Mutating a minibinder against a Panagrolaimus dioxygenase

The target was an Fe2OG dioxygenase domain-containing protein from Panagrolaimus.

Target sequence: MDSKTTENVMMLSYDRFGHYAPHYDFLNFSTDSDNWWYKTYGDRLATALFIIKTAEKGGGTVFPKMKVVISPEPGDMILWFNANIKFEQEDLSFHGACPILAGRKIAMSLWIRCRQHKDLKCQMNDKILSHELNDIIRNFD

Starting binder sequence: MFMVFRFPGEEFRKLVEEALKGKPDSEREALKAWLENAEKNGSFRVYIFTSEELTEEEKEEALKNFELLLRLLEFILEN

Computed backbone of the complex, before any changes:
Amino acid sequence: MDSKTTENVMMLSYDRFGHYAPHYDFLNFSTDSDNWWYKTYGDRLATALFIIKTAEKGGGTVFPKMKVVISPEPGDMILWFNANIKFEQEDLSFHGACPILAGRKIAMSLWIRCRQHKDLKCQMNDKILSHELNDIIRNFD
Amino acid sequence: MFMVFRFPGEEFRKLVEEALKGKPDSEREALKAWLENAEKNGSFRVYIFTSEELTEEEKEEALKNFELLLRLLEFILEN
Repeated sequence: MDSKTTENVMMLSYDRFGHYAPHYDFLNFSTDSDNWWYKTYGDRLATALFIIKTAEKGGGTVFPKMKVVISPEPGDMILWFNANIKFEQEDLSFHGACPILAGRKIAMSLWIRCRQHKDLKCQMNDKILSHELNDIIRNFD
Repeated sequence: MFMVFRFPGEEFRKLVEEALKGKPDSEREALKAWLENAEKNGSFRVYIFTSEELTEEEKEEALKNFELLLRLLEFILEN
């Protein structure tokens, strides 16, 4: 398994009746997890979903707890935070792929993990994410 | 609620093209197709959402974090 591409990128291809049940991308592993990717890069802070090809019918991206279905176009991106400002699972990030009724859907998900960059620090308390991001924002100029 | 952003694509386009070097063919082809459609549209749209319980300060901070997130995407695509 190549660590550069596999755990942070997933190609998603859906044929007719293909779907993906609603779920969270946030792994919320314990501190004693044996998962090498989690220990090395942290949890999935955010998801960027690149919309490559859309179905002719069906195939939206549903966020049931927001009661929203997003039907983007090729060349669009859906971006959401999987953690809230307390670095807890963001309940509203619960999402899924609606069934394909006609055509095909192709998307690529990219998971942005907390420890992939030194400027982004993720800890298990409610003060860290907001504080560290303020420091990063000041350096954006 | 969610928010829709539109980006001028040129800076991000260059980062995507540079990041495609050395990637598997399936990822390269997918990102190239994505980029072609974003260029056809004149920009790409980003759908983002935040918790509905955010204060006005937290909402403003979330928007700043979104800009940071785009900057982090360039690093992720490079690595």

Every structure and binding outcome here was computed, and none was measured.

Step 1 changed the binder's phenylalanine 44 to leucine, glutamate 61 to arginine and leucine 68 to glutamate, for a predicted gain that made this the parent. In the third helix, position 61 had lacked a steady partner, and arginine reached the target's Asp141, a suitable neighbor for a positive charge. The other mutations gave up hydrophobic packing, position 44 on the target's Met77 and position 68 on its Leu133 and Ile136. The binder also shifted, settling its Phe2 against the target's Phe63, Ile70 and Ile78, which may have compensated.

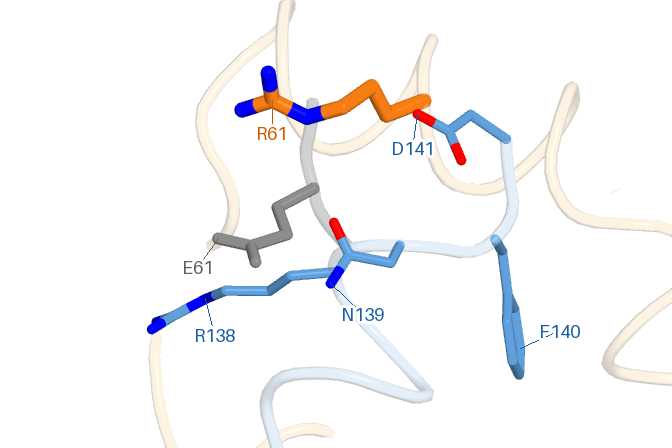
Glutamate 61 to arginine near the target's Arg138 and Asp141, with the old binder laid onto the new pose, the old side chain gray, the new one orange and target residues blue. Only one of the repeated predictions is pictured each time, with dashes for its possible hydrogen bonds; the text goes by what most predictions agree on, which may be fewer bonds.

Step 2 mutated asparagine 37 to threonine and phenylalanine 75 to glutamate. The result was a predicted loss, and the parent stayed. Thr37, in the second helix, still met the target's Pro74 and added Gly75. Glu75, in the third, hydrogen-bonded to the target's His117 but gave up the ring's packing on Gln116. The binder moved and its Phe2 lost hydrophobic partners, a cost the added polar contacts perhaps could not cover.

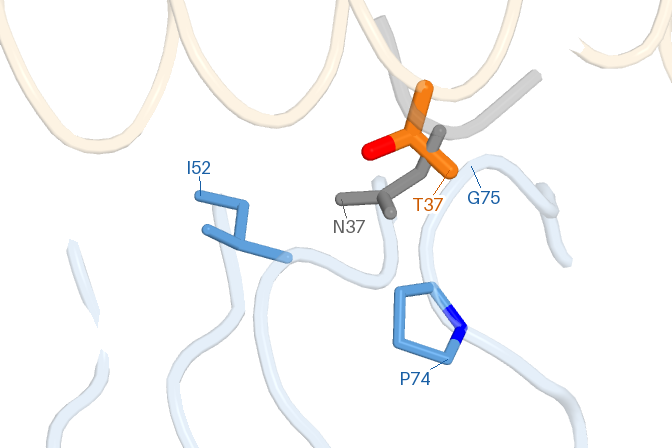
Asparagine 37 to threonine beside the target's Ile52, Pro74 and Gly75.

Methionine 1 to glycine, glutamate 52 to serine and asparagine 65 to isoleucine gave a predicted loss in step 3 and were dropped. Position 1 hardly met the target either way. The loop residue Glu52 had formed a salt bridge with the target's Arg138, which neutral serine could not replace. Ile65 traded a hydrogen bond to the target's Asn139 backbone for packing on Ile136. The pose also changed, so the cause remained open.

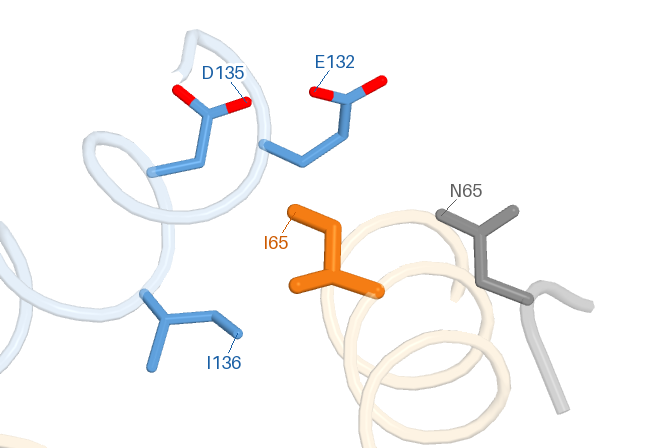
Asparagine 65 to isoleucine near the target's Glu132, Asp135 and Ile136, with the old binder laid onto the new pose.

Step 4 combined phenylalanine 2 to tryptophan, alanine 38 to proline and glutamate 58 to glutamine, and the predicted loss was large. The discarded variant could not be placed reliably on the target. In the parent, Phe2 on the first strand lay among the target's Phe63, Met66, Val68, Ile70 and Ile78, while Ala38 rested on its Gly75 and Glu58 only grazed its Arg138. Tryptophan may have been too bulky, or proline may have distorted the second helix.

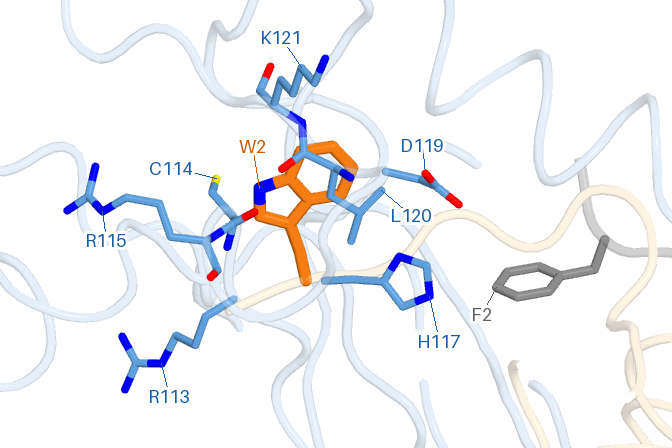
Phenylalanine 2 to tryptophan, with the variant laid onto the earlier pose and the target's Arg113, His117 and Leu120 among the residues drawn.

In step 5, phenylalanine 2 to methionine, tryptophan 34 to glutamine and glutamate 52 to tryptophan brought a large predicted loss and were set aside. No dependable pose emerged. The binder's Trp34 had covered the target's Phe50, Ile52, Gly75 and Met77 and hydrogen-bonded to the Asp76 backbone. Glutamine can donate such a bond but lacks the broad nonpolar face. That was a plausible cause, although the ring at position 2 and the charge at 52 disappeared too.

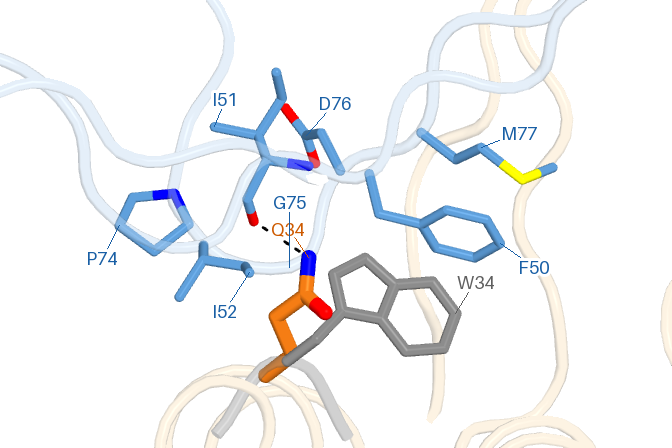
Tryptophan 34 to glutamine among the target's Phe50, Ile52, Gly75, Asp76 and Met77.

Step 6 took phenylalanine 49 to proline and leucine 69 to isoleucine, a predicted gain that became the parent. Phe49, on the second strand, had met the target's Met66, Trp80, Glu90 and Leu92 and made a backbone hydrogen bond with Leu79. Proline lost that bond but, in a shifted pose, nestled against the target's Phe63, Met66, Ile70 and Trp80. Position 69 went from brushing the target's Leu79 to packing on it and Phe81. Either side chain may have fitted its hydrophobic surroundings better.

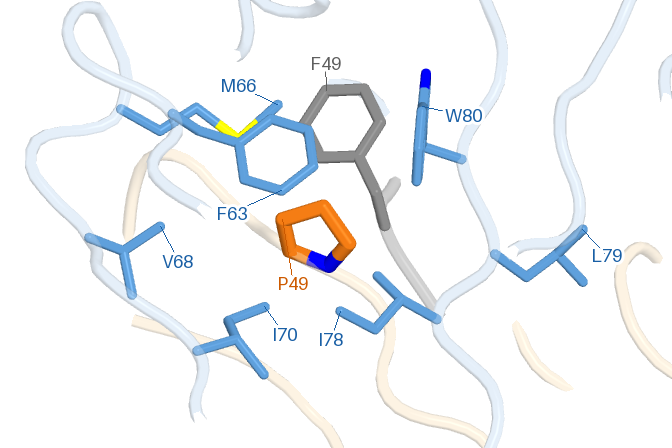
Phenylalanine 49 to proline among the target's Phe63, Met66, Ile70 and Trp80.

Asparagine 37 to tyrosine and arginine 45 to tyrosine followed in step 7, with a predicted loss that left the parent in place. Tyr37 found nothing beyond the target's Pro74, which asparagine already touched. Tyr45 kept the second strand's backbone pairing with the target's Met77 but lost arginine's salt bridges to Glu73 and Asp76. Leaving those acids without a positive partner was the likelier cost.

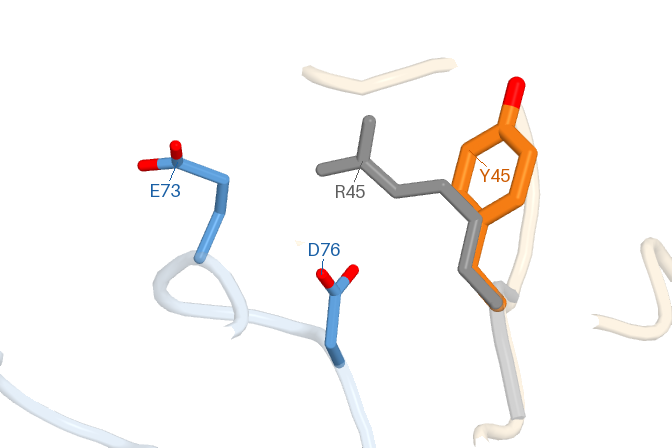
Arginine 45 to tyrosine facing the target's Glu73 and Asp76.

Step 8 introduced arginine 45 to lysine, valine 46 to tryptophan and asparagine 79 to leucine. A large predicted loss ruled the set out. Lysine retained both salt bridges, Trp46 met the target's Met77 and Leu79 as valine had, and the binder's terminal leucine reached the target's Gln116. However, the binder's Trp34 and Leu73 lost the target's Met77, and its Phe66 lost the target's Leu79. The bulky new ring may have crowded them away.

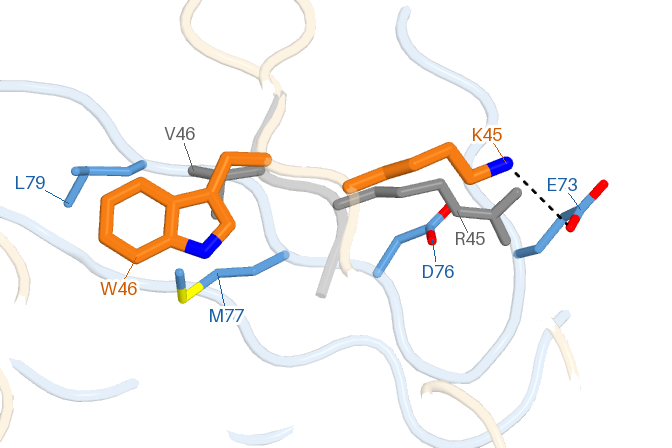
Arginine 45 to lysine and valine 46 to tryptophan beside the target's Glu73, Asp76, Met77 and Leu79.

Step 9, arginine 45 to leucine with tyrosine 47 to arginine and asparagine 65 to tyrosine, registered a predicted loss and was not kept. Leu45 surrendered its salt bridges. Arg47 supplied one to the target's Asp76 but lost tyrosine's packing on Ile70 and Ile78, while Tyr65 added the target's Phe81. Backbone pairing survived, suggesting that this strand also needed charge and nonpolar bulk in particular places.

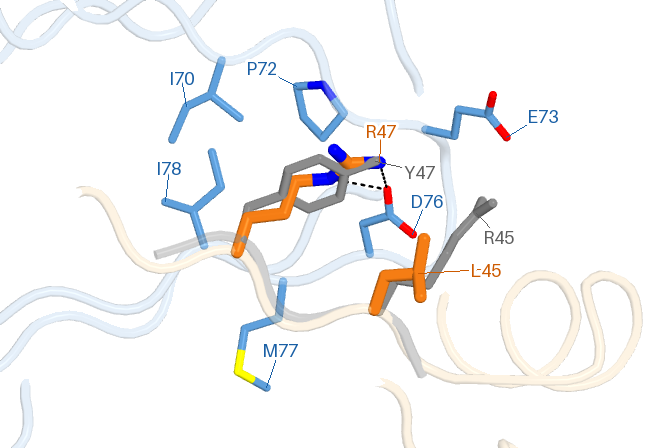
Tyrosine 47 to arginine and arginine 45 to leucine near the target's Ile70, Glu73, Asp76 and Ile78.

Leucine 31 to valine and leucine 72 to tyrosine left the prediction essentially unchanged in step 10, so the parent remained. As the binder shifted, the shorter Val31 exchanged the target's Phe50 and Met108 for Met11 and Ile52. Tyr72 kept the target's His117 and Leu120 and added Ile112. Hydrophobic contacts were redistributed with no evident net benefit.

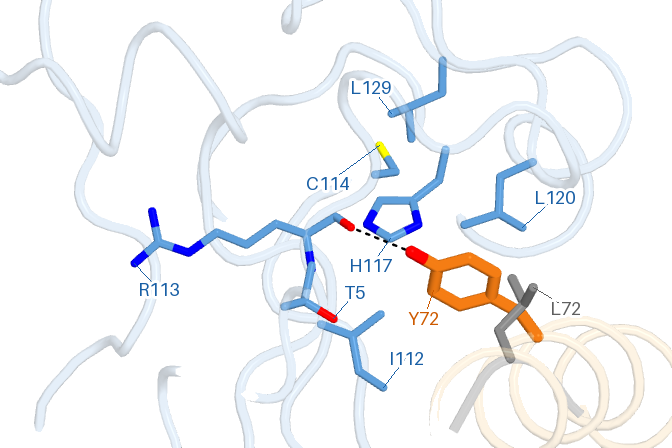
Leucine 72 to tyrosine near the target's Ile112, His117 and Leu120.

Step 11 changed glutamate 27 to leucine, phenylalanine 66 to leucine and glutamate 74 to lysine, producing a large predicted gain and a new parent. In the second helix, Glu27 had set a charged side chain against the target's nonpolar Val9. Leucine suited that surface and reached Met108 as well. In the third helix, Leu66 largely withdrew from the target's Leu79 and Phe81, the binder's Leu70 took up the target's Met77, and position 74 still had no steady partner. Leu27 offered the simplest explanation, though it was not tested alone.

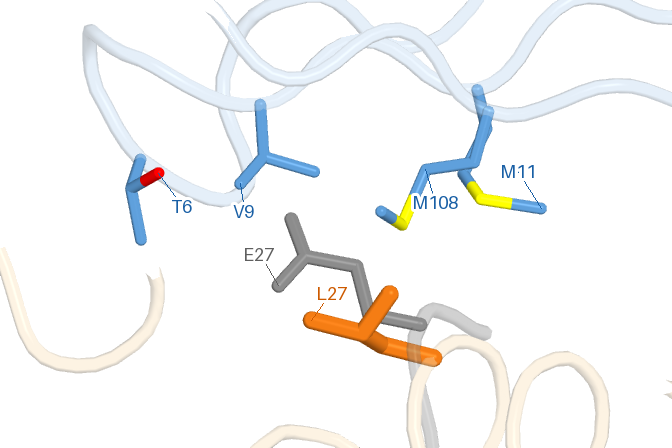
Glutamate 27 to leucine beside the target's Val9, Met11 and Met108.

Step 12 tried lysine 23 to asparagine, asparagine 41 to histidine and isoleucine 76 to histidine. The predicted loss was large, with no trustworthy pose, and the mutations were abandoned. The binder's Lys23 had made no lasting contact, but its Asn41 had hydrogen-bonded to the target's Pro74 backbone, and its Ile76 had lain against the target's Leu110, Ile112 and Gln116. A polar ring probably suited that mostly nonpolar site poorly.

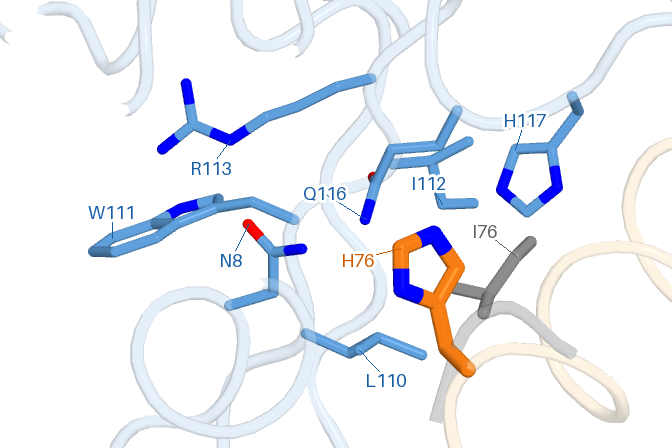
Isoleucine 76 to histidine near the target's Leu110, Ile112 and Gln116.

Methionine 1 to serine and proline 49 to leucine made up step 13, a large predicted loss that was not carried forward. Position 1 remained peripheral. Leu49 kept the target's Phe63, Met66 and Trp80 but lost Ile70, and the binder's Val46 and Ile69 came away from the target's Leu79 and Phe81, respectively. Since proline also fared better than phenylalanine, its compact, rigid shape may have mattered more than hydrophobicity alone.

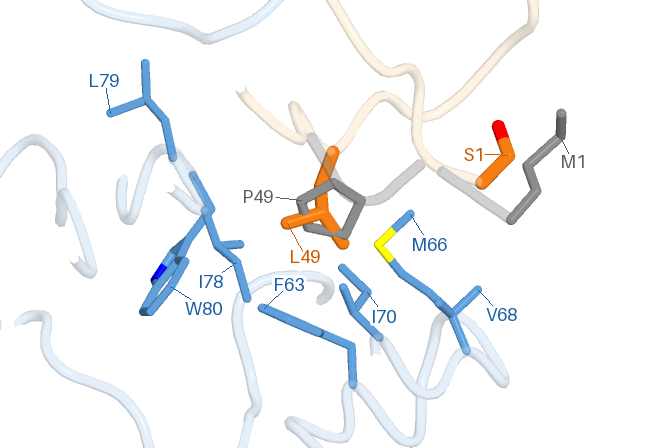
Proline 49 to leucine and methionine 1 to serine near the target's Phe63, Met66, Ile70 and Trp80.

With leucine 70 to lysine and asparagine 79 to aspartate, step 14 showed a large predicted loss, and the parent stood. Lys70 let go of the target's Met77 and Asp79 left its Gln116. The binder moved, and its third helix lost further packing on the target's His117 and Gln116. The new charges found no steady partners and may have loosened that helix's hold.

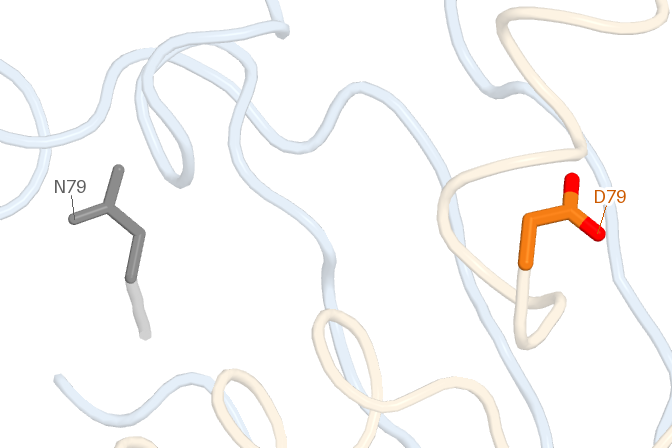
Asparagine 79 to aspartate, with the old binder laid onto the new pose and no target residue near enough to draw.

Step 15 mutated leucine 27 to glycine, arginine 45 to histidine and isoleucine 76 to glutamine, for a predicted loss, and was discarded. Glycine had no side chain to cover the target's Val9 and Met108. His45 replaced the salt bridges with a hydrogen bond to the target's Asp76. Gln76 stayed on the target's Leu110 and Ile112 and hydrogen-bonded to Asn8 and His117, apparently too little to offset the losses.

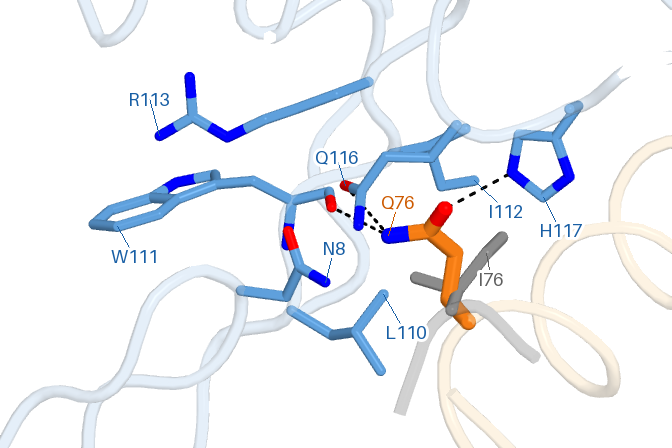
Isoleucine 76 to glutamine among the target's Asn8, Leu110, Ile112 and His117.

In step 16, methionine 1 to glycine, alanine 30 to phenylalanine and glutamate 52 to serine yielded a predicted loss and were not retained. Positions 1 and 52 had little target contact before or after. Phe30 extended beyond the target's Met11 to Ile52 and Ile106, but the binder's Leu27 lost the target's Val9. The ring may have disturbed its neighbor, although the other two mutations had also featured in step 3's loss.

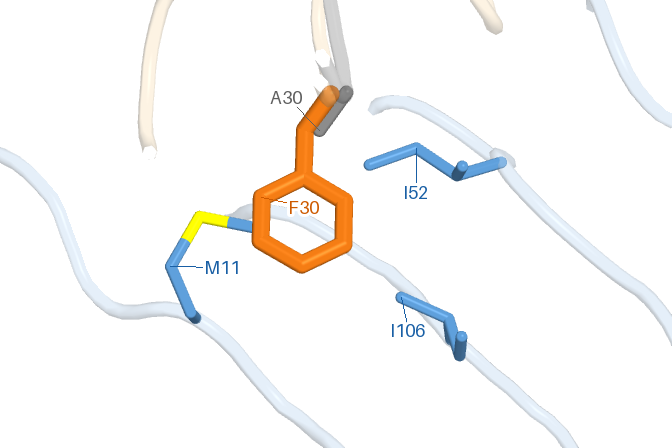
Alanine 30 to phenylalanine against the target's Met11, Ile52 and Ile106.

Step 17 brought together alanine 30 to tyrosine, asparagine 37 to phenylalanine and glutamate 58 to aspartate. The predicted loss was large, so the parent was kept. Tyr30 reached the same target residues as phenylalanine had, Phe37 still met only the target's Pro74, and Asp58 grazed its Asn139. The binder's Leu27 and Leu70 lost the target's Val9 and Met77, respectively. Added bulk on the second helix may have upset the fit.

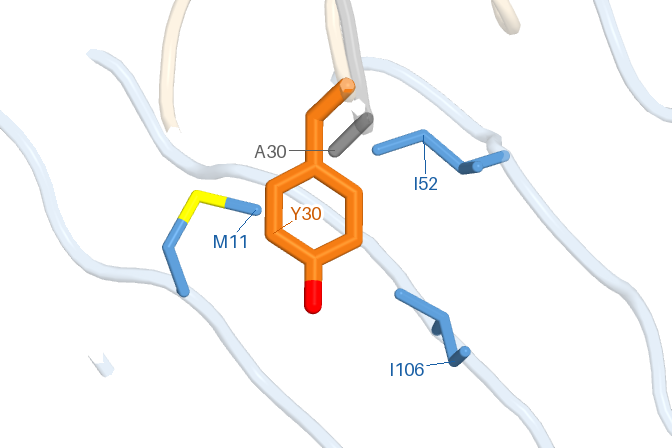
Alanine 30 to tyrosine against the target's Met11, Ile52 and Ile106.

Leucine 27 to isoleucine, arginine 45 to phenylalanine and serine 51 to threonine came out as a large predicted loss in step 18 and were dropped. In a shifted pose, Ile27 lost steady contact, as did the already marginal position 51. Phe45 gave up the salt bridges and lay on the target's Ile70, Asp76 and Ile78, while the binder's Tyr47 lost Ile70. The ring may have competed for tyrosine's place.

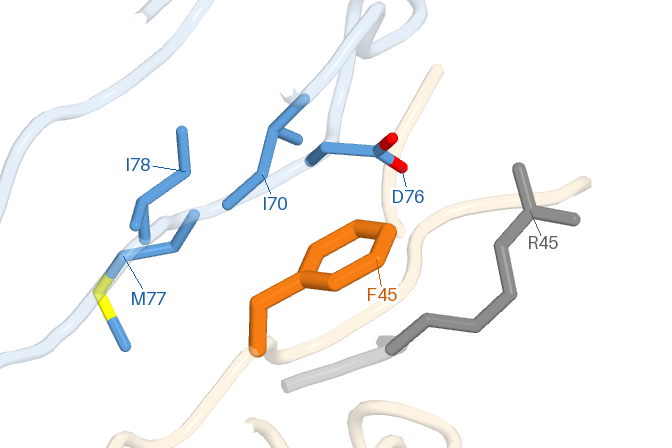
Arginine 45 to phenylalanine near the target's Ile70, Asp76 and Ile78, with the old binder laid onto the new pose.

Step 19 changed alanine 38 to valine, threonine 50 to alanine and asparagine 65 to isoleucine, with no appreciable predicted change, and the parent stayed. Val38 still rested on the target's Gly75, and position 50 still skimmed its Met66. Ile65 swapped a hydrogen bond to the target's Arg138 backbone for packing on Leu129, Glu132, Leu133 and Ile136, while the binder's Leu27 lost the target's Val9. These changes may have balanced out.

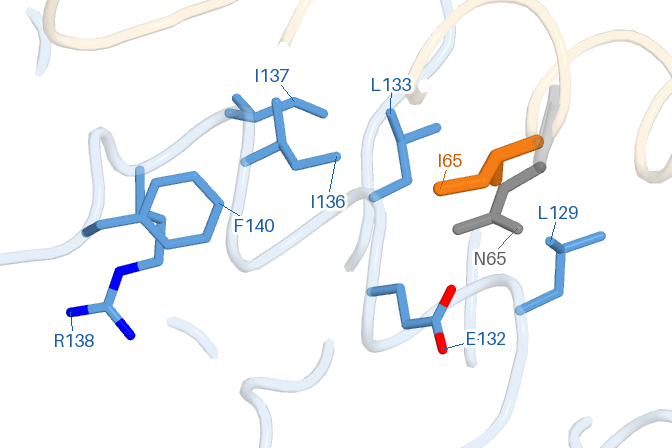
Asparagine 65 to isoleucine near the target's Leu129, Leu133, Ile136 and Arg138.

The best design was the parent from step 11, carrying the mutations of steps 1, 6 and 11. It was a large predicted gain over the start, with a confidently modelled interface.

Final binder sequence: MFMVFRFPGEEFRKLVEEALKGKPDSLREALKAWLENAEKNGSLRVYIPTSEELTEEEKERALKNLEEILRLLKFILEN

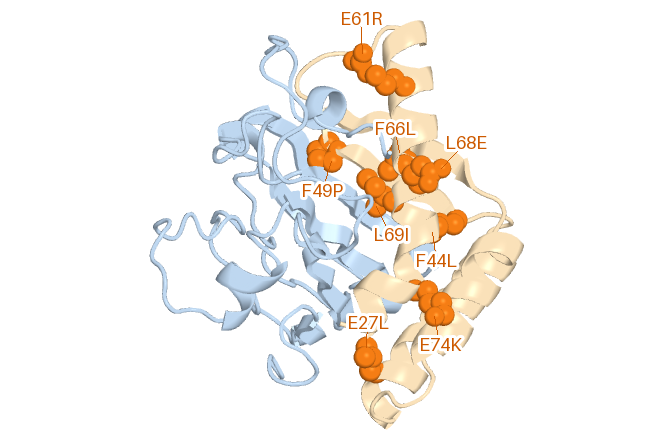
The final complex, with the target pale blue, the binder pale orange and side chains that differ from the start shown as orange spheres.

The predictions favored a binder whose second strand paired with the target's backbone at Met77 and Leu79, though mutations always came in groups, so single-position preferences remain inferences. Along that strand they favored arginine at 45 for the target's Glu73 and Asp76, a modest valine at 46, tyrosine at 47 over the target's Ile70 and Ile78, and proline at 49 against its Phe63, Met66 and Trp80.

On the second helix, they favored leucine at 27 for the target's Val9 and Met108, a small residue at 30, tryptophan at 34 over its Phe50 and Ile52, and asparagines at 37 and 41 beside its Pro74. On the third, they favored aliphatic side chains at 69, 70 and 76 for the target's Phe81, Met77 and Leu110, respectively, with Arg61 paired to the target's Asp135. Positions 31, 65 and 72 appeared more tolerant.

The predictions argued against large rings at 30, 37 and 46, a charge at 70, polar residues at 34 and 76, and replacing Phe2, Arg45 or Pro49. Extra contacts at a mutated position often came with a predicted loss when neighboring residues lost their own.